# Editing a nanobody against a GAK system XXXCH domain protein

The target, a GAK system XXXCH domain-containing protein from Desulfonatronovibrio (possibly one domain of it): MDFKTLKSELEKVYANISQQIDNNSMPEVQSLQEFTRLSRMMPMLAEDEWIGEAEDFAHLATQLLQAAKKNDFKTVVQLADSLDDAQRFCHKTFR

The starting binder, a nanobody of 113 residues: DVQLVESGGGLVQPGGSLRLSCAASESPVQYHSMAWYRQGPGEQRELVAVIFIFETTRYADSVKGRFTISRDNAKNMVYLLMSNLRPEDTAVYYCNRKNRDPWGQGTQVTVSS

Residues are numbered sequentially along each chain, not by an antibody scheme. Every structure and binding change described here is predicted by computer, not measured.

The site is largely helical and rich in acidic residues. In the starting model, the binder's CDR2 sits against the target's Glu53, Asp56, His59 and Leu60. CDR1 lies along Gln78, Leu79 and Ser82, while CDR3 offers positive charges to Glu53, Asp81 and Asp85. Each mutant is compared with the reference, the best design up to that point, which is initially the starting nanobody.

## CDR3 and CDR1 along the acidic surface

Taken on its own, K98R appears to disfavor binding in the prediction. The binder's Lys98, in CDR3, forms a salt bridge with the target's Glu53 and rests against Phe89. Arginine keeps the charge but has a broader tip. The mutant cannot be placed reliably on the target, so the cause is unclear.

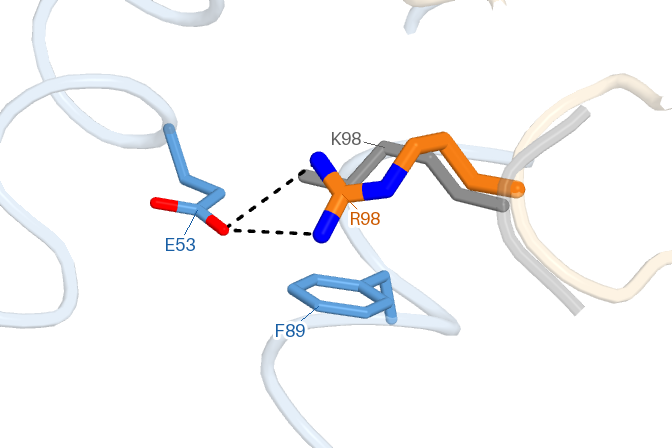
K98R beside the target's Glu53 and Phe89, with the old side chain gray, the new one orange and target residues blue. Dashes in these pictures mark polar contacts in a single prediction; the description keeps to bonds found in a majority of the models.

When H32Y is modeled, the complex is destabilized. His32, in CDR1, lies against the target's Asp81 and Ser82 and hydrogen bonds to Ser82 and Asp85. A longer tyrosine could not easily make the same bonds, but the mutant's position is too uncertain to confirm this.

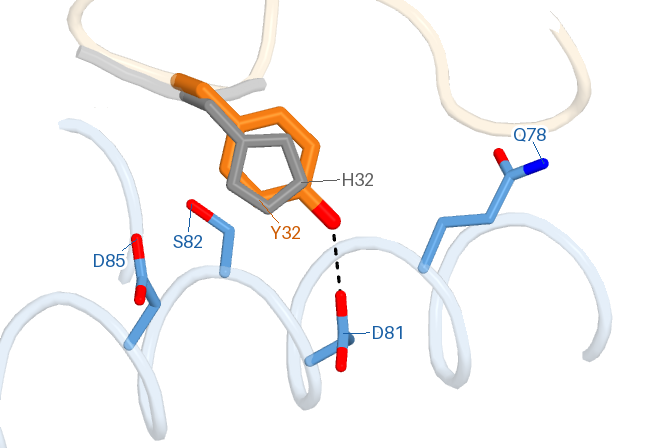
H32Y with the target's Gln78, Asp81, Ser82 and Asp85.

With R100S in place, the target is predicted to be engaged less well than by the reference. Arg100, in CDR3, pairs with the target's Asp81 and Asp85, although it also lies near the like-charged Arg88. Serine has neither the charge nor the reach for these salt bridges. That is a plausible cause, though no dependable arrangement emerges.

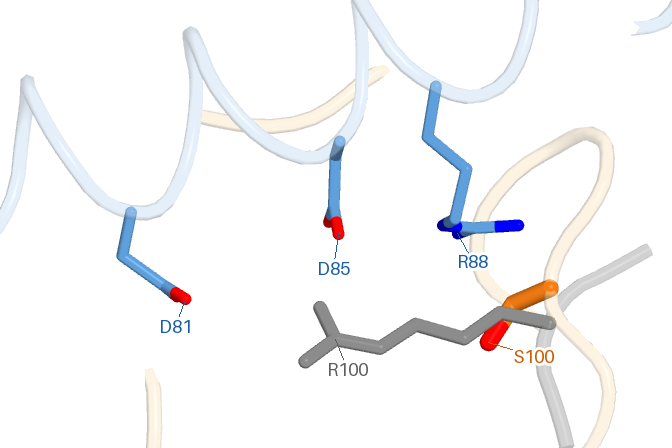
R100S, overlaid on the earlier design's pose, with the target's Asp81, Asp85 and Arg88.

By itself, S27T is predicted to weaken binding. Ser27, in CDR1, only grazes the target's Asp81, and threonine adds just a methyl group. The mutant's placement is uncertain, and so marginal a contact does not explain the loss.

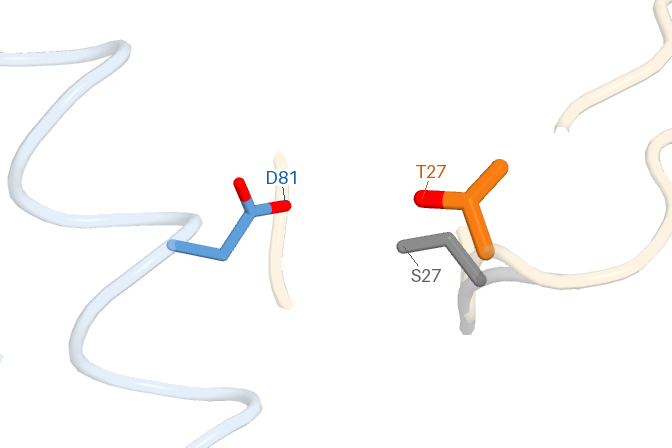
S27T near the target's Asp81.

When H32D is modeled, the complex is strongly destabilized. The model again settles on no trustworthy arrangement. Aspartate would put a negative charge where histidine meets the target's Asp81 and Asp85, so repulsion is a reasonable inference. The starting design remains the reference.

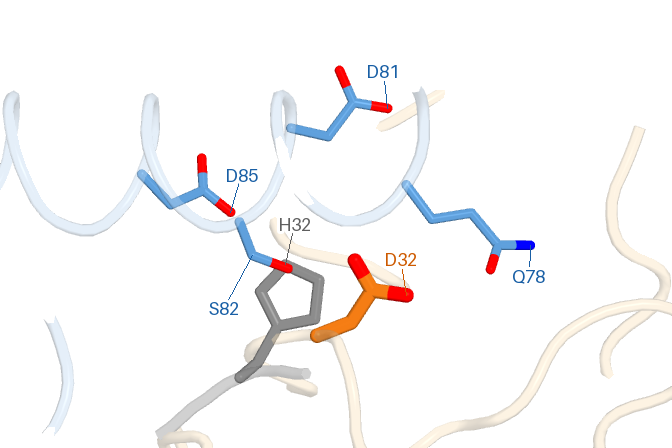
H32D with the target's Gln78, Asp81, Ser82 and Asp85.

## CDR2 and the surface around Glu53 and Asp56

With F54T in place, predicted engagement of the target is far better than with the reference. Phe54, in CDR2, leans on the target's His59 and hydrogen bonds through its backbone to Asp56. Threonine retains these contacts and also nestles against Glu55. A small polar side chain may suit this charged surface better than a bulky hydrophobic ring. The gain comes even though the binder's Arg100 loses its salt bridge to Asp81. This mutant becomes the reference.

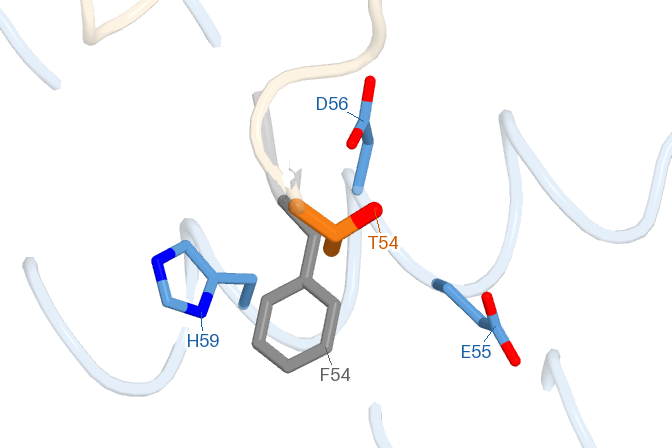
F54T with the target's Glu55, Asp56 and His59.

Taken on its own, K98M appears to disfavor modeled binding. Methionine preserves lysine's contact with the target's Phe89 but cannot form the salt bridge to Glu53. The binder's Arg100 regains Asp81 and comes to lie against Arg88, without making up the difference. Position 98 seems to need charge as well as a long side chain.

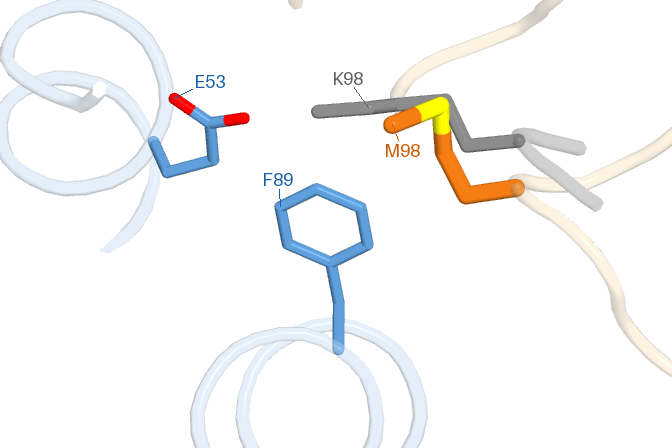
K98M with the target's Glu53 and Phe89.

When F52N is modeled, the complex is greatly destabilized. The ring of Phe52, in CDR2, covers the target's Gly52, Glu53 and Asp56, whereas asparagine reaches only Asp56. Other binder residues shift too: Ser33 loses its hydrogen bond to Asp56, Thr54 leaves Glu55, and Arg97 parts from Asp85. New bonds from Thr54 to Asp56 and Arg100 to Asp81 do not compensate. Glycine leaves a helix surface exposed, and a flat ring is probably well suited to covering it.

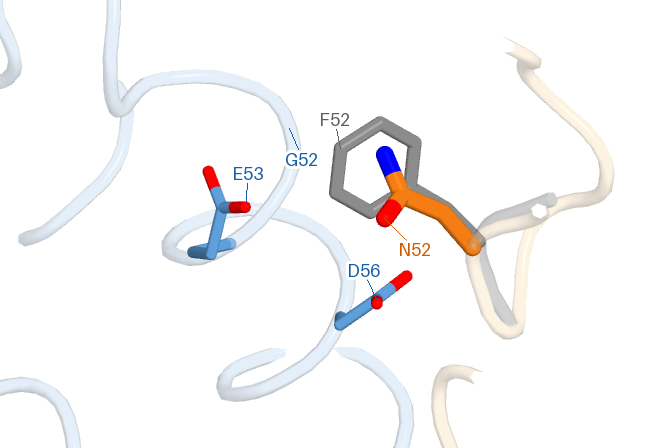
F52N with the target's Gly52, Glu53 and Asp56.

With F52Y in place, the target is predicted to be held less well than by the reference. Tyrosine covers Gly52, Glu53 and Asp56 just as phenylalanine does, so the contacts do not explain the drop. The added hydroxyl may be awkward to accommodate.

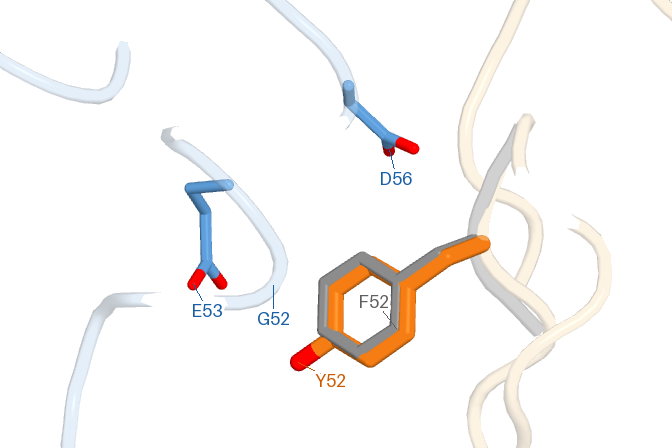
F52Y with the target's Gly52, Glu53 and Asp56.

## CDR1 against Gln78 and Ser82

As a single edit, Y31R appears to lower predicted binding. Tyr31 lies across the target's Gln78 and Leu79. Arginine keeps the backbone hydrogen bond to Ser82 but trades that packing for a hydrogen bond to Gln78. The binder's Pro28 also slips from Gln78 and His32 loses its bond to Ser82, though Arg100 regains Asp81. This uncharged patch seems to prefer a ring to a flexible, charged chain.

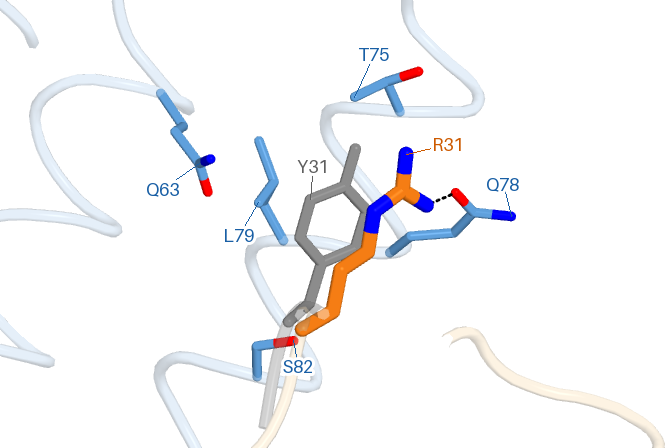
Y31R with the target's Gln63, Thr75, Gln78, Leu79 and Ser82.

When H32Y is modeled again, now alongside Thr54, the complex is stabilized. Tyrosine gives up histidine's hydrogen bonds to the target's Ser82 and Asp85, bonds to Asp81 instead, and stays against Ser82. Elsewhere on the binder, Tyr31 reaches Thr75, Ile53 reaches His59, and Arg100 regains Asp81, while Arg97 loses Asp85.

The same edit was unfavorable in the starting design, which differs only at position 54. Perhaps Thr54 lets the nanobody sit in a way that suits the longer ring. An edit's value can depend on the rest of the binder. The reference now carries F54T and H32Y.

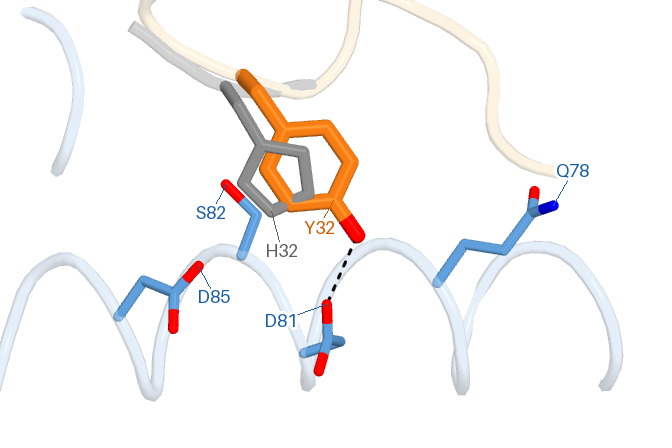
H32Y with the target's Gln78, Asp81, Ser82 and Asp85.

## CDR3 at Asp81 and Asp85

With R100N in place, modeled engagement is poorer than with the reference. Arginine forms salt bridges with the target's Asp81 and Asp85, whereas the short, neutral asparagine merely brushes Asp85. The binder's Arg97 picks up Asp85 but is apparently no full substitute.

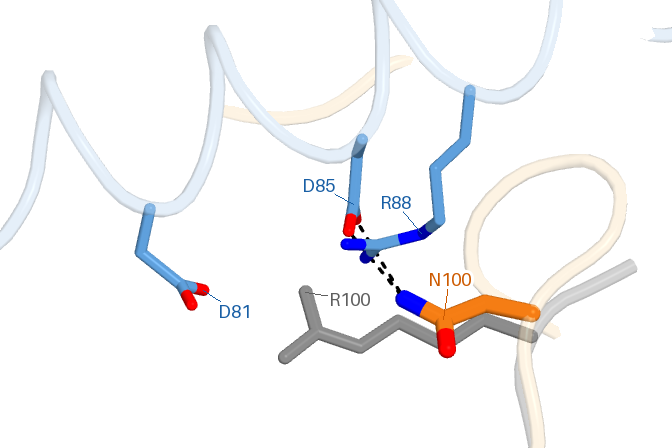
R100N with the target's Asp81, Asp85 and Arg88.

Taken alone, R100E is predicted to disfavor binding. Glutamate forms a salt bridge with the target's Arg88, but forfeits arginine's pairings and sits close to the like-charged Asp85. The binder's Tyr32 gains contacts with Gln78 and Asp85, and Arg97 pairs with Asp85, while Tyr31 leaves Thr75 and Ile53 leaves His59. Together, the serine, asparagine and glutamate mutants suggest that a positive charge belongs here, despite the nearby Arg88.

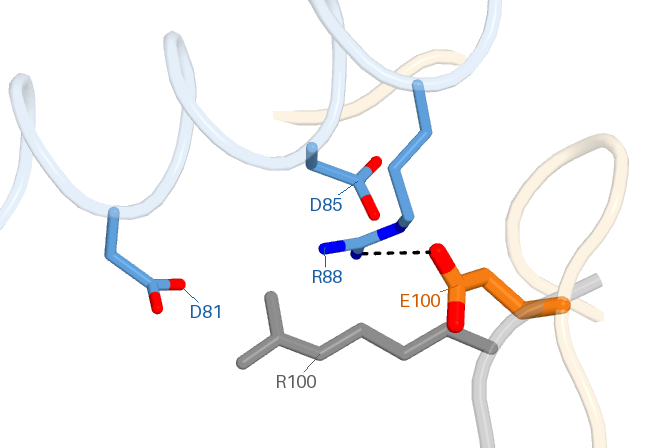
R100E with the target's Asp81, Asp85 and Arg88.

## Across the loops and the rim of the site

When Q30E, S33A, T56S and K98R are modeled together, the complex is stabilized. Position 30, in CDR1, has no lasting contact with the target before or after. Nearby, Ala33 loses serine's hydrogen bond to the target's Asp56 and only skims that residue. In CDR2, Ser56 comes lightly against Gly52, where threonine made no consistent contact. Arg98 keeps lysine's salt bridge to Glu53 and its contact with Phe89.

These contacts do not explain the gain, and no single edit can be credited. K98R, unfavorable in the starting design, is at least tolerated in this company. All four edits pass into the reference.

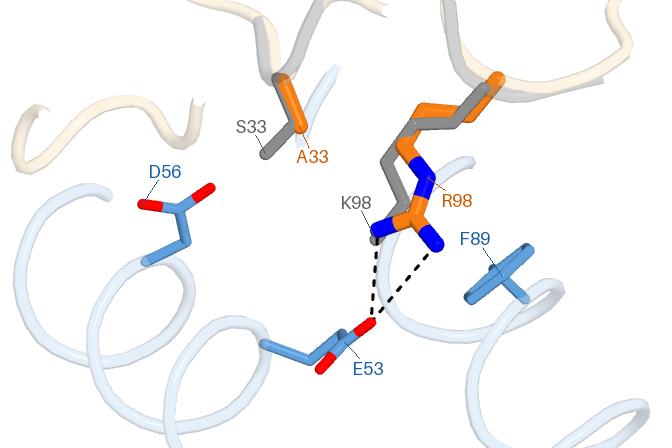
K98R and S33A with the target's Glu53, Asp56 and Phe89.

With R58V in place, predicted engagement is far worse than with the reference. Arg58, in CDR2, hydrogen bonds to the backbone of Glu49 in a target loop and forms a salt bridge with Glu53. Valine is short and nonpolar, and loses touch with the target. Arginine's reach and charge probably anchor this edge of the site.

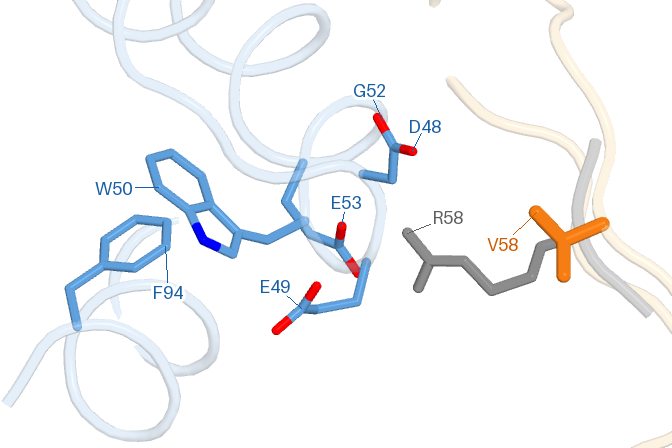
R58V with the target's Asp48, Glu49, Trp50, Gly52, Glu53 and Phe94.

Taken together, Y32K, A33I, I53A and R98N appear to strongly disfavor modeled binding. Lys32 lacks tyrosine's hydrogen bond to the target's Asp81 and makes only glancing contacts. Ala53 keeps the backbone bond to Asp56 and still touches Leu60, but loses isoleucine's packing against Asp56 and His59. Asn98 gives up Glu53 and Phe89 to lie against Asp85 and bond to its backbone.

Ile33 gains contacts with Asp85, Ala86 and Phe89, and the binder's Val50 and Phe52 also reach Phe89. Yet Tyr31 leaves Thr75 and Gln78, and Phe52 leaves Gly52. The binder seems to have shifted to a poorer fit, though the blame cannot be assigned to one edit.

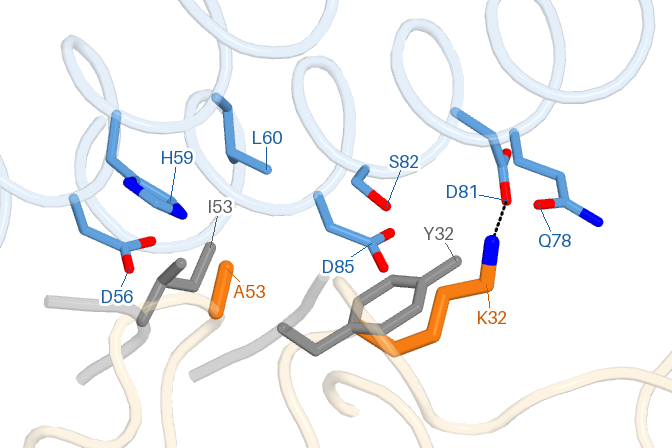
I53A and Y32K with the target's Asp56, His59, Leu60, Gln78, Asp81, Ser82 and Asp85.

When P28T is modeled, the complex is essentially unaffected. Pro28, in CDR1, is only faintly in touch with the target's Gln78, and threonine makes no persistent contact. That contact probably contributes little, and the reference keeps its proline.

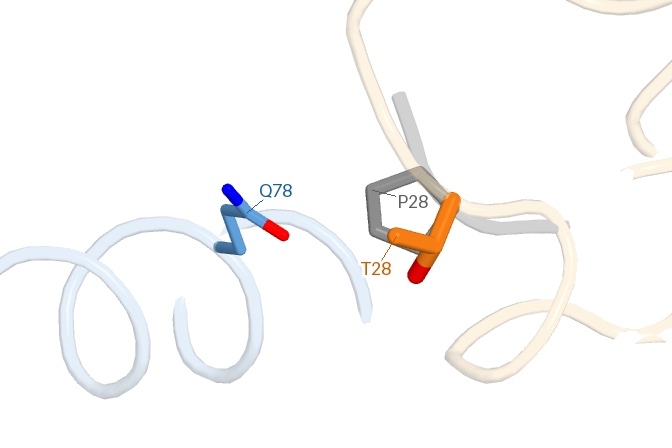
P28T near the target's Gln78.

With Y31L, Y32H, A33G and F52Y in place, the target is predicted to be engaged far less well than by the reference. Leu31 retains the target's Gln78 and the backbone bond to Ser82, but loses Thr75 and Leu79. His32 bonds to Asp85 in place of Asp81. Gly33, like alanine, only skims Asp56, and Tyr52 keeps its ring contacts while adding a hydrogen bond to Glu53. Elsewhere on the binder, Ile53 leaves His59 and Arg100 loses Asp81, while Arg97 gains Asp85.

The result agrees with the earlier single edits favoring Tyr32 and Phe52 in designs with Thr54, but the share of each edit is unknown. The reference is unchanged.

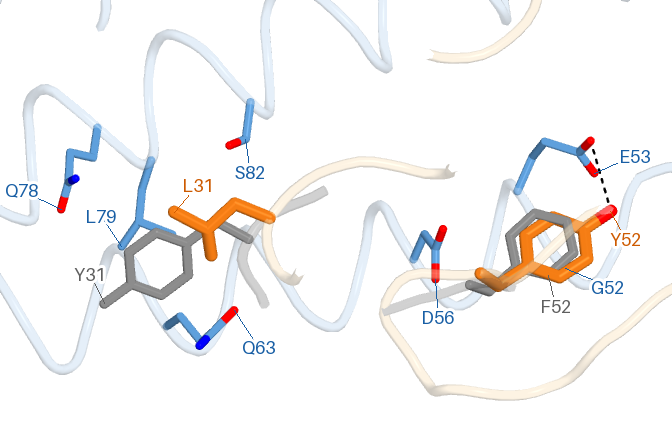
Y31L and F52Y with the target's Gly52, Glu53, Asp56, Gln63, Gln78, Leu79 and Ser82.

## The whole interface

The best design overall carries Q30E, H32Y, S33A, F54T, T56S and K98R. Its interface is modeled with confidence, and it is predicted to bind far better than the starting nanobody.

Its sequence: DVQLVESGGGLVQPGGSLRLSCAASESPVEYYAMAWYRQGPGEQRELVAVIFITESTRYADSVKGRFTISRDNAKNMVYLLMSNLRPEDTAVYYCNRRNRDPWGQGTQVTVSS

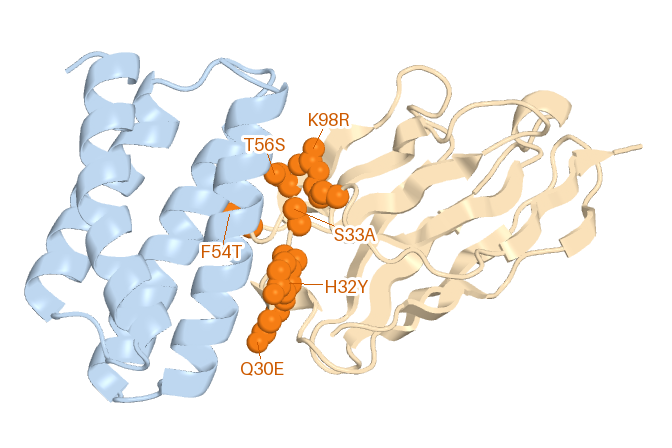
The final complex, with the target pale blue, the binder pale orange and the side chains that differ from the start as orange spheres.

The predictions favor a binder that meets this target's acidic residues with long, positive side chains. Arg58 serves the target's Glu53 and the Glu49 backbone, and Arg100 serves Asp81 and Asp85. Position 98 reaches Glu53 while resting on Phe89, with lysine or arginine depending on the surrounding sequence.

Rings are favored at particular places: Phe52 over the target's Gly52, Tyr31 across Thr75, Gln78 and Leu79, and, once Thr54 is present, Tyr32 beside Asp81 and Ser82. At position 54, a small polar threonine is much preferred to phenylalanine. It and Ile53 hold Asp56 through their backbones, with Ile53 also lying against His59 and Leu60.

The predictions argue against negative charge at binder positions 32 and 100, neutral replacements at 58, 98 and 100, arginine at 31, and either shrinking Phe52 to asparagine or adding a hydroxyl to it.